The starting design is a helical minibinder of 87 residues with no reliable predicted placement on its target, a DUF3227 domain-containing protein from a Nitrososphaeria archaeon. All structures and the effects of all changes are computed, not measured.

Target sequence: MDSQQFRTLVKDSVESSLSVLGESSRQAIIIHFVKKYSLQSFEDVADHPKEFEAFLTALFGYGASILIRSAVAKMFEKINMELDNSEMGFATAVQEVRRMVLPR

Starting design: SRLALLLYLLVALFESAAKRGGESVDEARKLYKDKDYDGLLDYIQKFADKAEKEVEDSEDETSETIKDIVILIKYLIKNIKKIMAAQ

Predicted starting complex, target first:
């Protein structure tokens, strides 16, 4: 897997998690995150995982963990790996998946 | 269920905004615990309308976060009402 494929995998996993909220809520979160961090697009979320985790936490407080766990689970599912730590943070999960799928 | 998850997330959104604005979370928690979901939706909708007005002209980081939360609250209430109406 190359770096662009990895970035797309992270973006798709997050979008899939946010879809539980409905299309309008998902789009609002995406647009506001991209604007807040002056990103070119939501694909850049793979490069700003700590910022995204903090952004969701600022919005949802204790509810953010449900959305984060869902996104992490979807990332591991897409690479056909079992998730051993269901409480893994988003930034940690992005780092671990990158290490597993990108050549060194 | 999806409805139970969305109600949980709605209360979480509300508490995040209420705490930032210095408002009590107790009434919403009571409505949620009592499973008075129509009352909960009405209460949080009124809170969101009031909060939107209070932060309308403010530009600080706390006010901007509250604006974002209010937008999400309004979308989530509409979605929950649609699900409840469909049974």
């Amino acid at each position: 897997m190359d770096s662009q494929q990895f970035r797309t995998l992270v973006k798709d996993s997050v979008e899939s998690s946010l879809s539980v909220l409905g299309e309008s809520s998902r789009q609002a979160i995406i647009i506001h995150f991209v604007k807040k961090y002056s990103l070119q697009s939501f694909e850049d979320v793979a490069d700003h995982p700590k910022e995204f985790e903090a952004f969701l936490t600022a919005l949802f407080g204790y509810g953010a963990s449900i959305l984060i766990r869902s996104a992490v689970a979807k990332m591991f599912e897409k690479i056909n790996m079992e998730l051993d730590n269901s409480e893994m943070g988003f930034a940690t999960a992005v780092q671990e998946v990158r290490r597993m799928v990108l050549p060194r | 269920s999806r409805l139970a998850l969305l109600l949980y997330l709605l209360v979480a959104l509300f508490e995040s905004a209420a705490k930032r604005g210095g408002e009590s979370v107790d009434e919403a928690r009571k409505l949620y615990k009592d499973k008075d979901y129509d009352g909960l939706l009405d209460y949080i909708q009124k809170f969101a309308d009031k909060a939107e007005k209070e932060v309308e002209d403010s530009e600080d980081e706390t006010s901007e976060t509250i604006k974002d939360i209010v937008i999400l609250i309004k979308y989530l209430i509409k979605n929950i009402k649609k699900i409840m109406a469909a049974q």

## Variant 1: Thr65Ile + Asp68Ile

The Thr65Ile + Asp68Ile variant is predicted to be a far better binder than the starting design. The binder now has a defined position, with both new side chains on helix 4: Ile65 rests on target Ala58, and Ile68 lies against target His32, Phe55 and Leu59. This largely nonpolar patch probably suits isoleucine better than polar threonine or charged aspartate, though neither change is tested alone. Both carry forward as the running best.

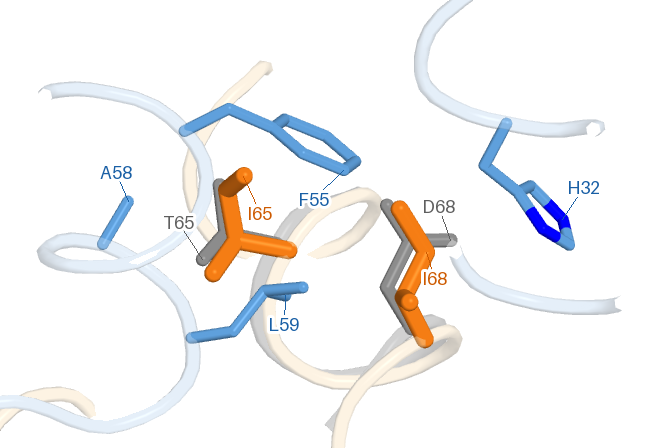
Thr65Ile + Asp68Ile, with old side chains in gray, new ones in orange, and target His32, Phe55, Ala58 and Leu59 in blue. Dashes in these pictures mark polar contacts in a single prediction; the discussion ignores those that don't recur across predictions.

## Variant 2: Asp57Gly + Asn79Leu

For Asp57Gly + Asn79Leu, we'd expect stronger binding than the running best's. Binder position 57, in a loop, has no lasting target contact before or after. On helix 4, Asn79 hydrogen-bonds to the backbone of target Leu21, whereas Leu79 only grazes target Val20, Leu21 and Gly22. These contacts do not explain the gain. Both changes are kept.

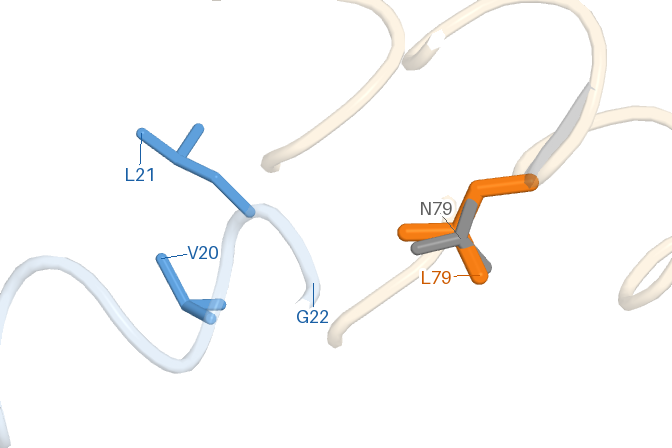
Asn79Leu beside target Val20, Leu21 and Gly22.

## Variant 3: Thr62Val

Thr62Val versus the running best: about equivalent in predicted binding. Neither side chain at this helix 4 position engages the target consistently, which may be why trading a hydroxyl for a methyl matters little. The binder keeps Thr62.

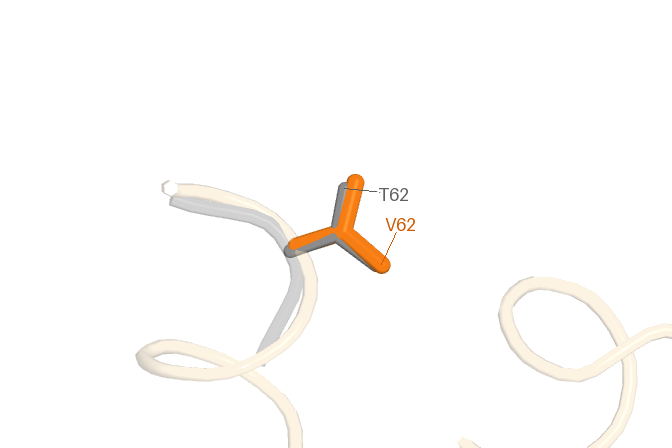
Thr62Val, with no target residue near enough to show.

## Variant 4: Leu13Phe

The Leu13Phe change sharply reduces predicted affinity. On helix 1, Phe13 meets target Leu59 and Phe60 just as leucine does. Elsewhere, however, binder Arg2, Leu72 and Leu76 lose their packing against target Val20, Phe60 and Leu21, respectively. The larger, rigid ring may keep the surfaces from closing together. Leu13 stays.

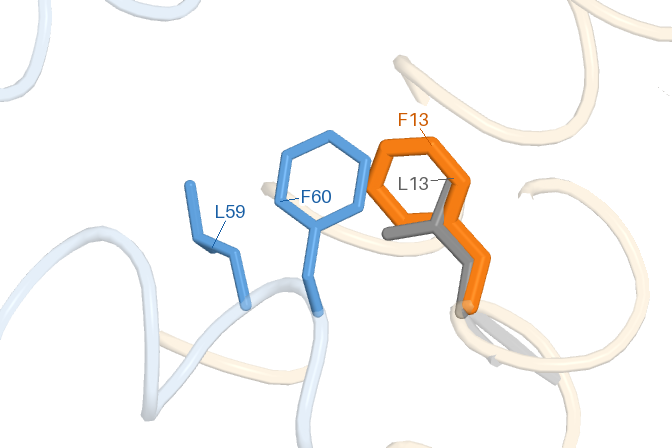
Leu13Phe beside target Leu59 and Phe60.

## Variant 5: Leu9Pro + Ala12Val

When introduced into helix 1, Leu9Pro + Ala12Val severely impairs modelled binding. Leu9 covers target Phe60 and Gly63, while Pro9 meets target Leu21 instead. Val12 keeps alanine's contact with target Tyr62 and adds Phe60 and Gly63. Binder Arg2 lets go of target Val20, and binder Leu5 of target Ile66. Proline lacks a backbone hydrogen-bond donor and may distort the helix, though valine could also contribute. Neither is kept.

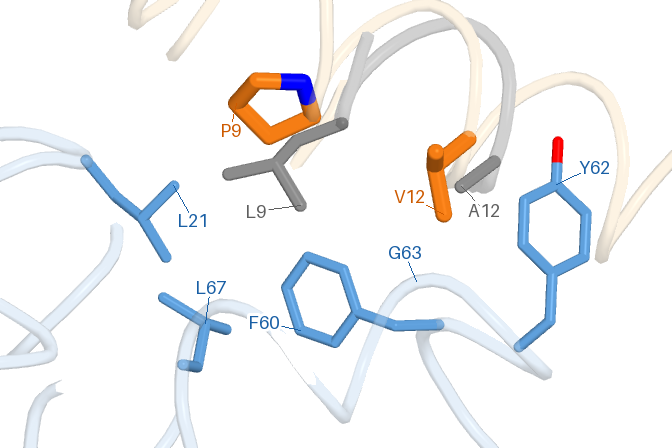
Leu9Pro + Ala12Val among target Leu21, Phe60, Tyr62, Gly63 and Leu67.

## Variant 6: Leu13Gln + Leu79Ile

Following Leu13Gln + Leu79Ile, the complex is predicted to be much less stable. Gln13 retains target Phe60 but loses Leu59, and Ile79 still skims target Leu21 and Gly22, though not Val20. Binder Ser16 and Arg20 lose their hydrogen bonds to the target backbone, and Leu9 leaves target Phe60. New packing by Arg20 on target Ala58 and Leu72 on target Leu59 does not compensate. A polar amide on a nonpolar patch is a plausible cause, and the pair is dropped.

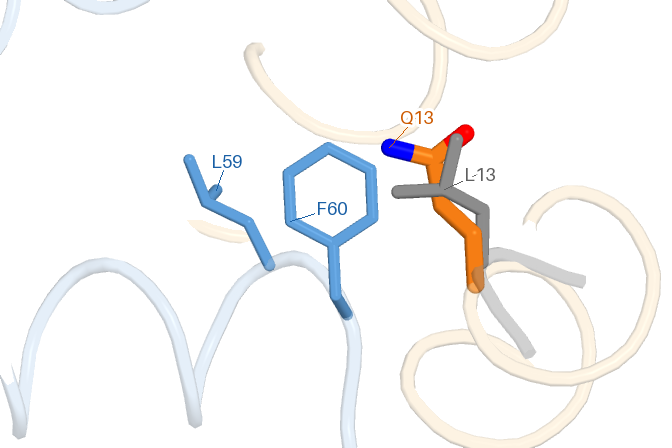
Leu13Gln beside target Leu59 and Phe60.

## Variant 7: Tyr8Leu + Leu79Thr

The Tyr8Leu + Leu79Thr variant is computed to be a far worse binder than the running best. Tyr8, on helix 1, spans target Tyr62 and Ile66, but Leu8 reaches only the latter. The light contact at binder position 79 shrinks to target Leu21 alone. Lost packing between aromatic rings may account for part of the decline. Neither change is retained.

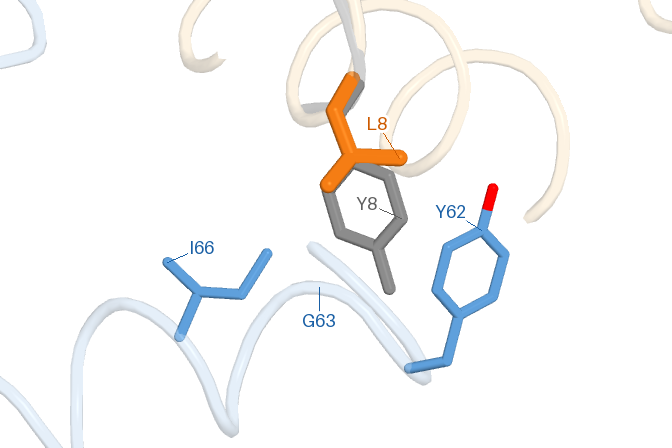
Tyr8Leu near target Tyr62, Gly63 and Ile66.

## Variant 8: Ile68Leu + Leu79Lys

For Ile68Leu + Leu79Lys, we'd expect much weaker binding than the running best's. Leu68 keeps target His32, Phe55 and Leu59 and adds Ala28. Lys79 settles against target Leu21 and Gly22, which leucine only brushes, while binder Leu6 loses target Leu21. The contacts offer no clear reason for so large a drop, and the pair is set aside.

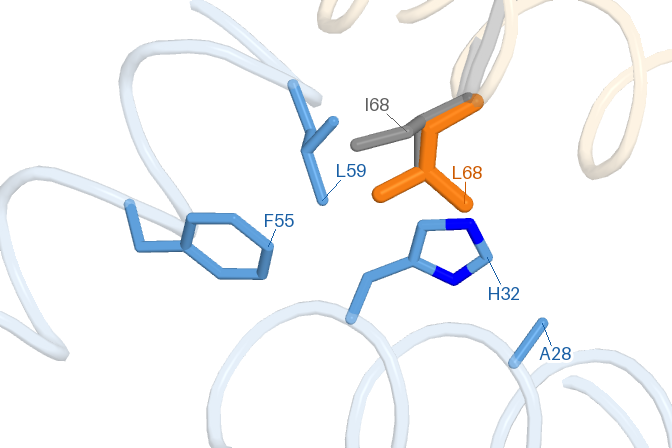
Ile68Leu with target Ala28, His32, Phe55 and Leu59.

## Variant 9: Leu5Phe

Leu5Phe against the running best is roughly equivalent in predicted affinity. The binder sits differently, however. Leu5, on helix 1, contacts target Val20 and Ile66, whereas Phe5 lies on target Ala28, His32, Phe55 and Leu59, largely the site that binder Ile68 otherwise fills. That patch seems able to accept different hydrophobic groups in different arrangements. Leu5 is retained.

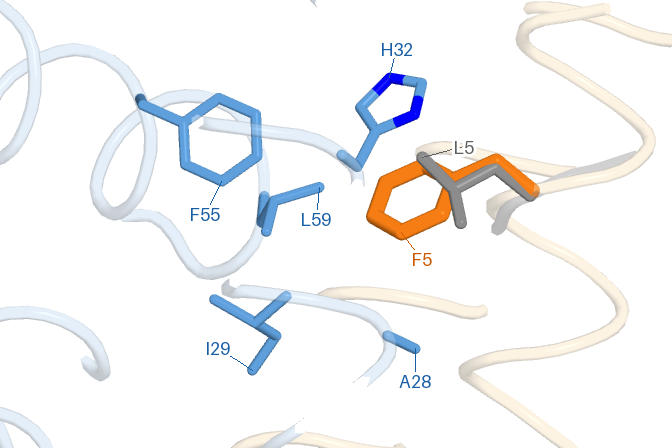
Leu5Phe near target Ala28, Ile29, His32, Phe55 and Leu59, with the old binder overlaid on the new pose.

## Variant 10: Leu6Phe + Glu61Arg

The Leu6Phe + Glu61Arg pair greatly reduces computed affinity. The binder repositions, and its residue 6, on helix 1, moves from target Leu21 to Leu59. On helix 4, the salt bridge from Glu61 to target Lys36 is gone, and Arg61 merely brushes target Val20. Reversed charge, added bulk or both may disfavor the earlier arrangement. Neither change carries forward.

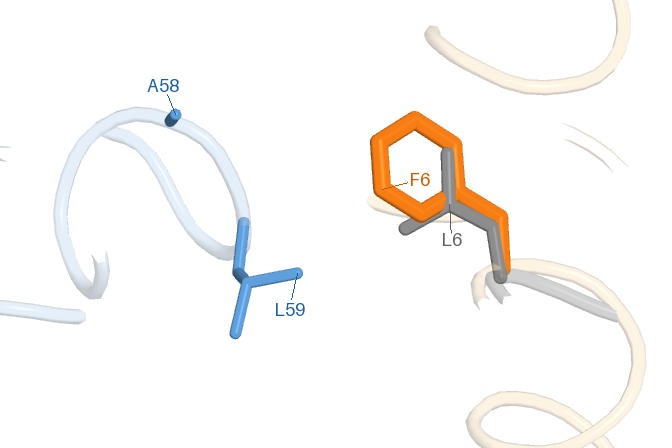
Leu6Phe near target Ala58 and Leu59, with the old binder overlaid on the new pose.

## Variant 11: Ala12Val + Ile68Met

In this binder, Ala12Val + Ile68Met is predicted to impair binding severely. Position 12 switches from target Tyr62 to Phe60, and binder Glu15 also loses Tyr62. Met68 keeps target His32 and Leu59 and gains Ala28 and Ile29, but gives up Phe55. Valine may crowd a close approach, or flexible methionine may fit less snugly than isoleucine. Both are discarded.

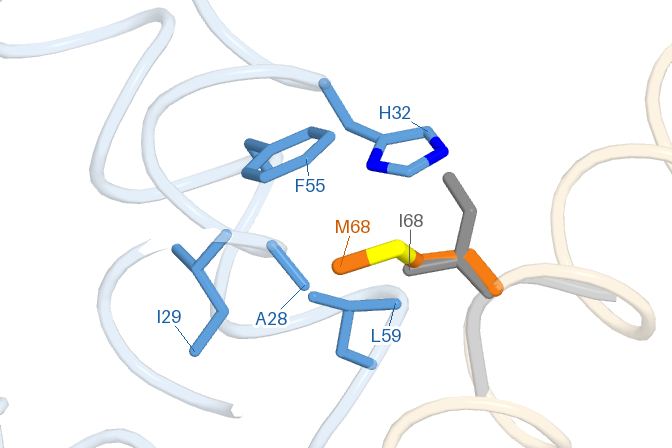
Ile68Met among target Ala28, Ile29, His32, Phe55 and Leu59.

## Variant 12: Tyr8Met + Arg20Glu

Following Tyr8Met + Arg20Glu, the modelled complex is far less stable. Met8, like Leu8, holds target Ile66 but not Tyr62. Further along helix 1, Arg20 hydrogen-bonds to the backbone of target Ala58, while Glu20 finds no lasting partner, consistent with a carboxylate being unable to donate to a carbonyl. Either loss could matter, and the running best stands.

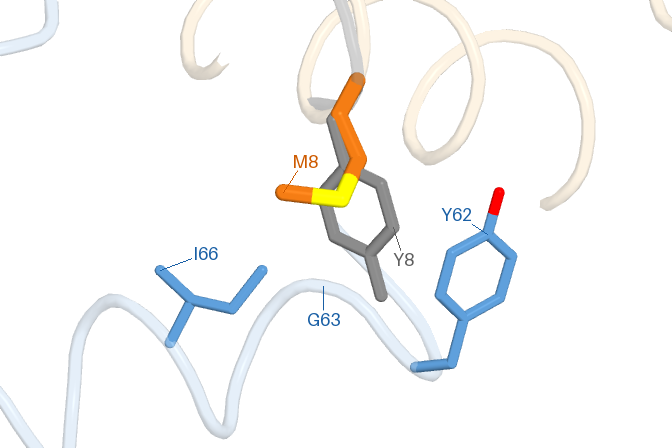
Tyr8Met near target Tyr62, Gly63 and Ile66.

## Variant 13: Ile68Gly + Tyr75Thr

The Ile68Gly + Tyr75Thr variant is predicted to be a much poorer binder than the running best. It cannot be placed reliably, so its contacts are unknown. Glycine removes the side chain that fills the patch at target His32, Phe55 and Leu59 and may loosen helix 4. On the same helix, threonine replaces a ring that rests on target Ser24. Neither is adopted.

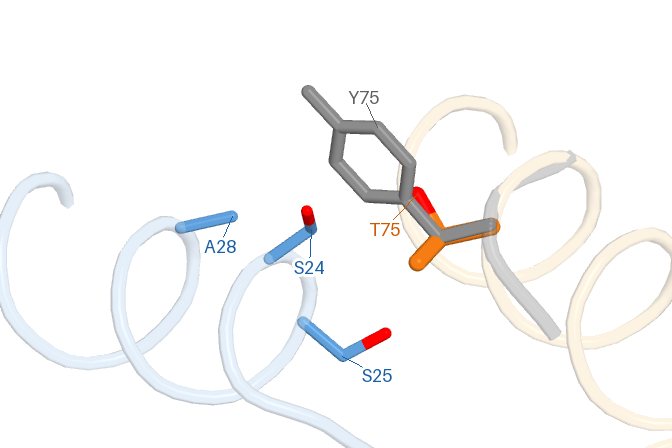
Tyr75Thr near target Ser24, Ser25 and Ala28, with the variant overlaid on the earlier design's pose.

## Variant 14: Leu13Tyr + Tyr75Ile

For Leu13Tyr + Tyr75Ile, we'd expect far weaker binding than the running best's. Beforehand, Leu13 sits on target Leu59 and Phe60, and Tyr75 on target Ser24; afterward, no trustworthy arrangement emerges. Leu13Phe suggests that a ring fits poorly at position 13, but losing Tyr75 may also hurt. The pair is dropped.

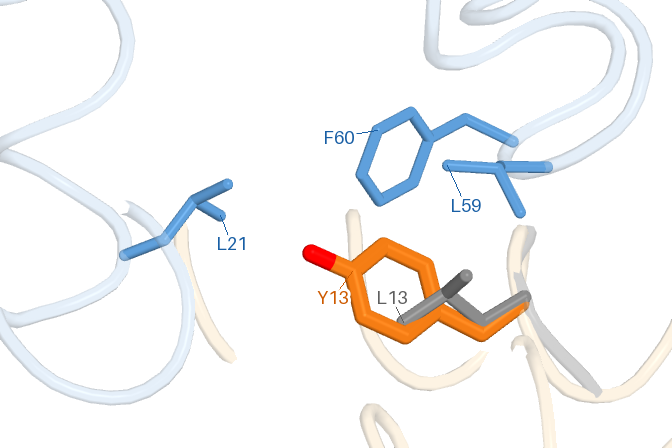
Leu13Tyr with target Leu21, Leu59 and Phe60.

## Variant 15: Leu13Arg + Ile65Asn

Leu13Arg + Ile65Asn versus the running best: far weaker predicted binding. The nonpolar side chains facing target Leu59, Phe60 and Ala58 give way to charged and polar ones, and the binder's placement becomes uncertain. Burying such groups would probably cost hydration with little in return. Leu13 and Ile65 remain.

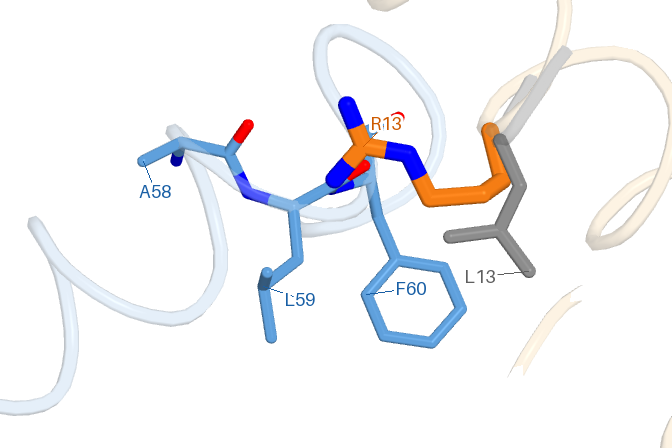
Leu13Arg near target Ala58, Leu59 and Phe60, with the variant overlaid on the earlier design's pose.

## Variant 16: Arg2Val + Glu15Val

The Arg2Val + Glu15Val pair strongly reduces expected affinity. On helix 1, Arg2 lies against target Val20 and hydrogen-bonds to its backbone, while Glu15 leans on target Tyr62. Neither valine maintains a target contact, and binder Leu6 loses target Leu21. Valine is probably too short at these sites, and its side chain cannot hydrogen-bond. Neither change is kept.

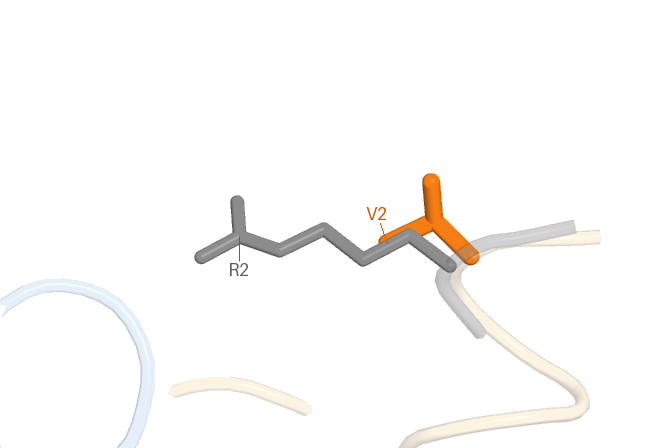
Arg2Val, with the old binder overlaid on the new pose and no target residue near enough to show.

## Variant 17: Ile66Val

When introduced into the binder, Ile66Val improves predicted binding. Neither residue at this helix 4 position makes a persistent target contact, so the contacts leave the gain unexplained. A small adjustment of the binder's own packing is one possibility. The change is kept.

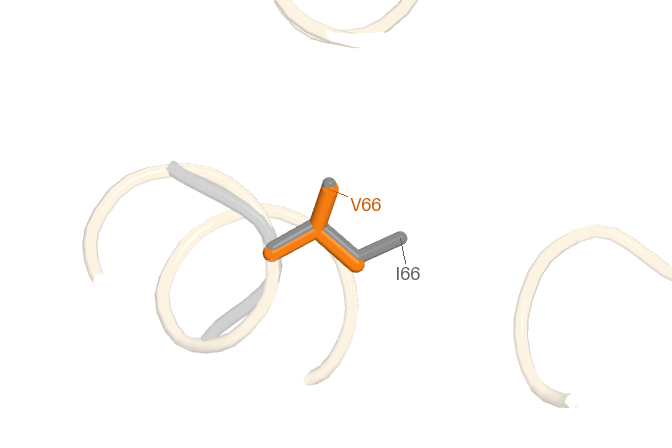
Binder Ile66Val, with no target residue close enough to draw.

## The best design and what the target favors

The best design overall combines Asp57Gly + Thr65Ile + Ile66Val + Asp68Ile + Asn79Leu. It is predicted to bind far better than the start, through a confidently modelled interface on helices 1 and 4.

Final design: SRLALLLYLLVALFESAAKRGGESVDEARKLYKDKDYDGLLDYIQKFADKAEKEVEGSEDETSEIVKIIVILIKYLIKLIKKIMAAQ

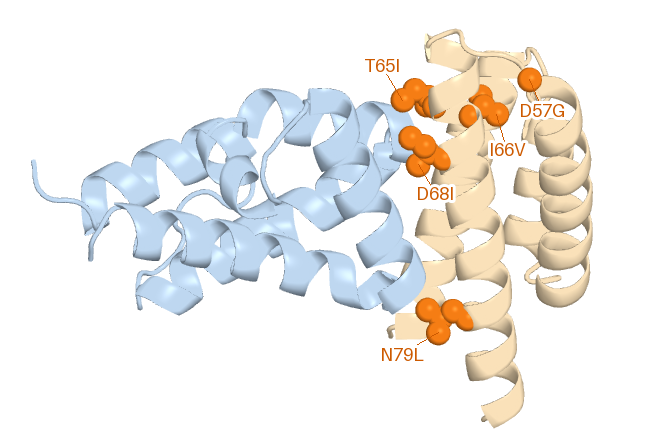
The final complex, with the target in pale blue, the binder in pale orange and side chains that differ from the start as orange spheres.

The predictions favor an aliphatic center over target Phe55, Ala58, Leu59 and Phe60, supplied by binder Leu9, Leu13, Ile65, Ile68, Ile69 and Leu72. Shape appears to count alongside hydrophobicity: phenylalanine at 13 is costly by itself, and every replacement of Ile68 fares badly, though always with a second change. Binder Leu5, Leu6 and Leu76 extend the nonpolar surface toward target Val20 and Leu21.

Around this center, the favored designs keep aromatic Tyr8, small Ala12 and long Glu15 against target Tyr62, and Tyr75 against target Ser24. Binder Arg2, Ser16 and Arg20 hydrogen-bond to the target backbone, and Glu61 pairs with target Lys36.

The predictions argue against rings or polar groups at binder position 13, proline or glycine in the contacting helices, charge reversals at 20 and 61, and shorter side chains at the rim. Most of these cautions rest on paired changes, so the individual causes remain inferences.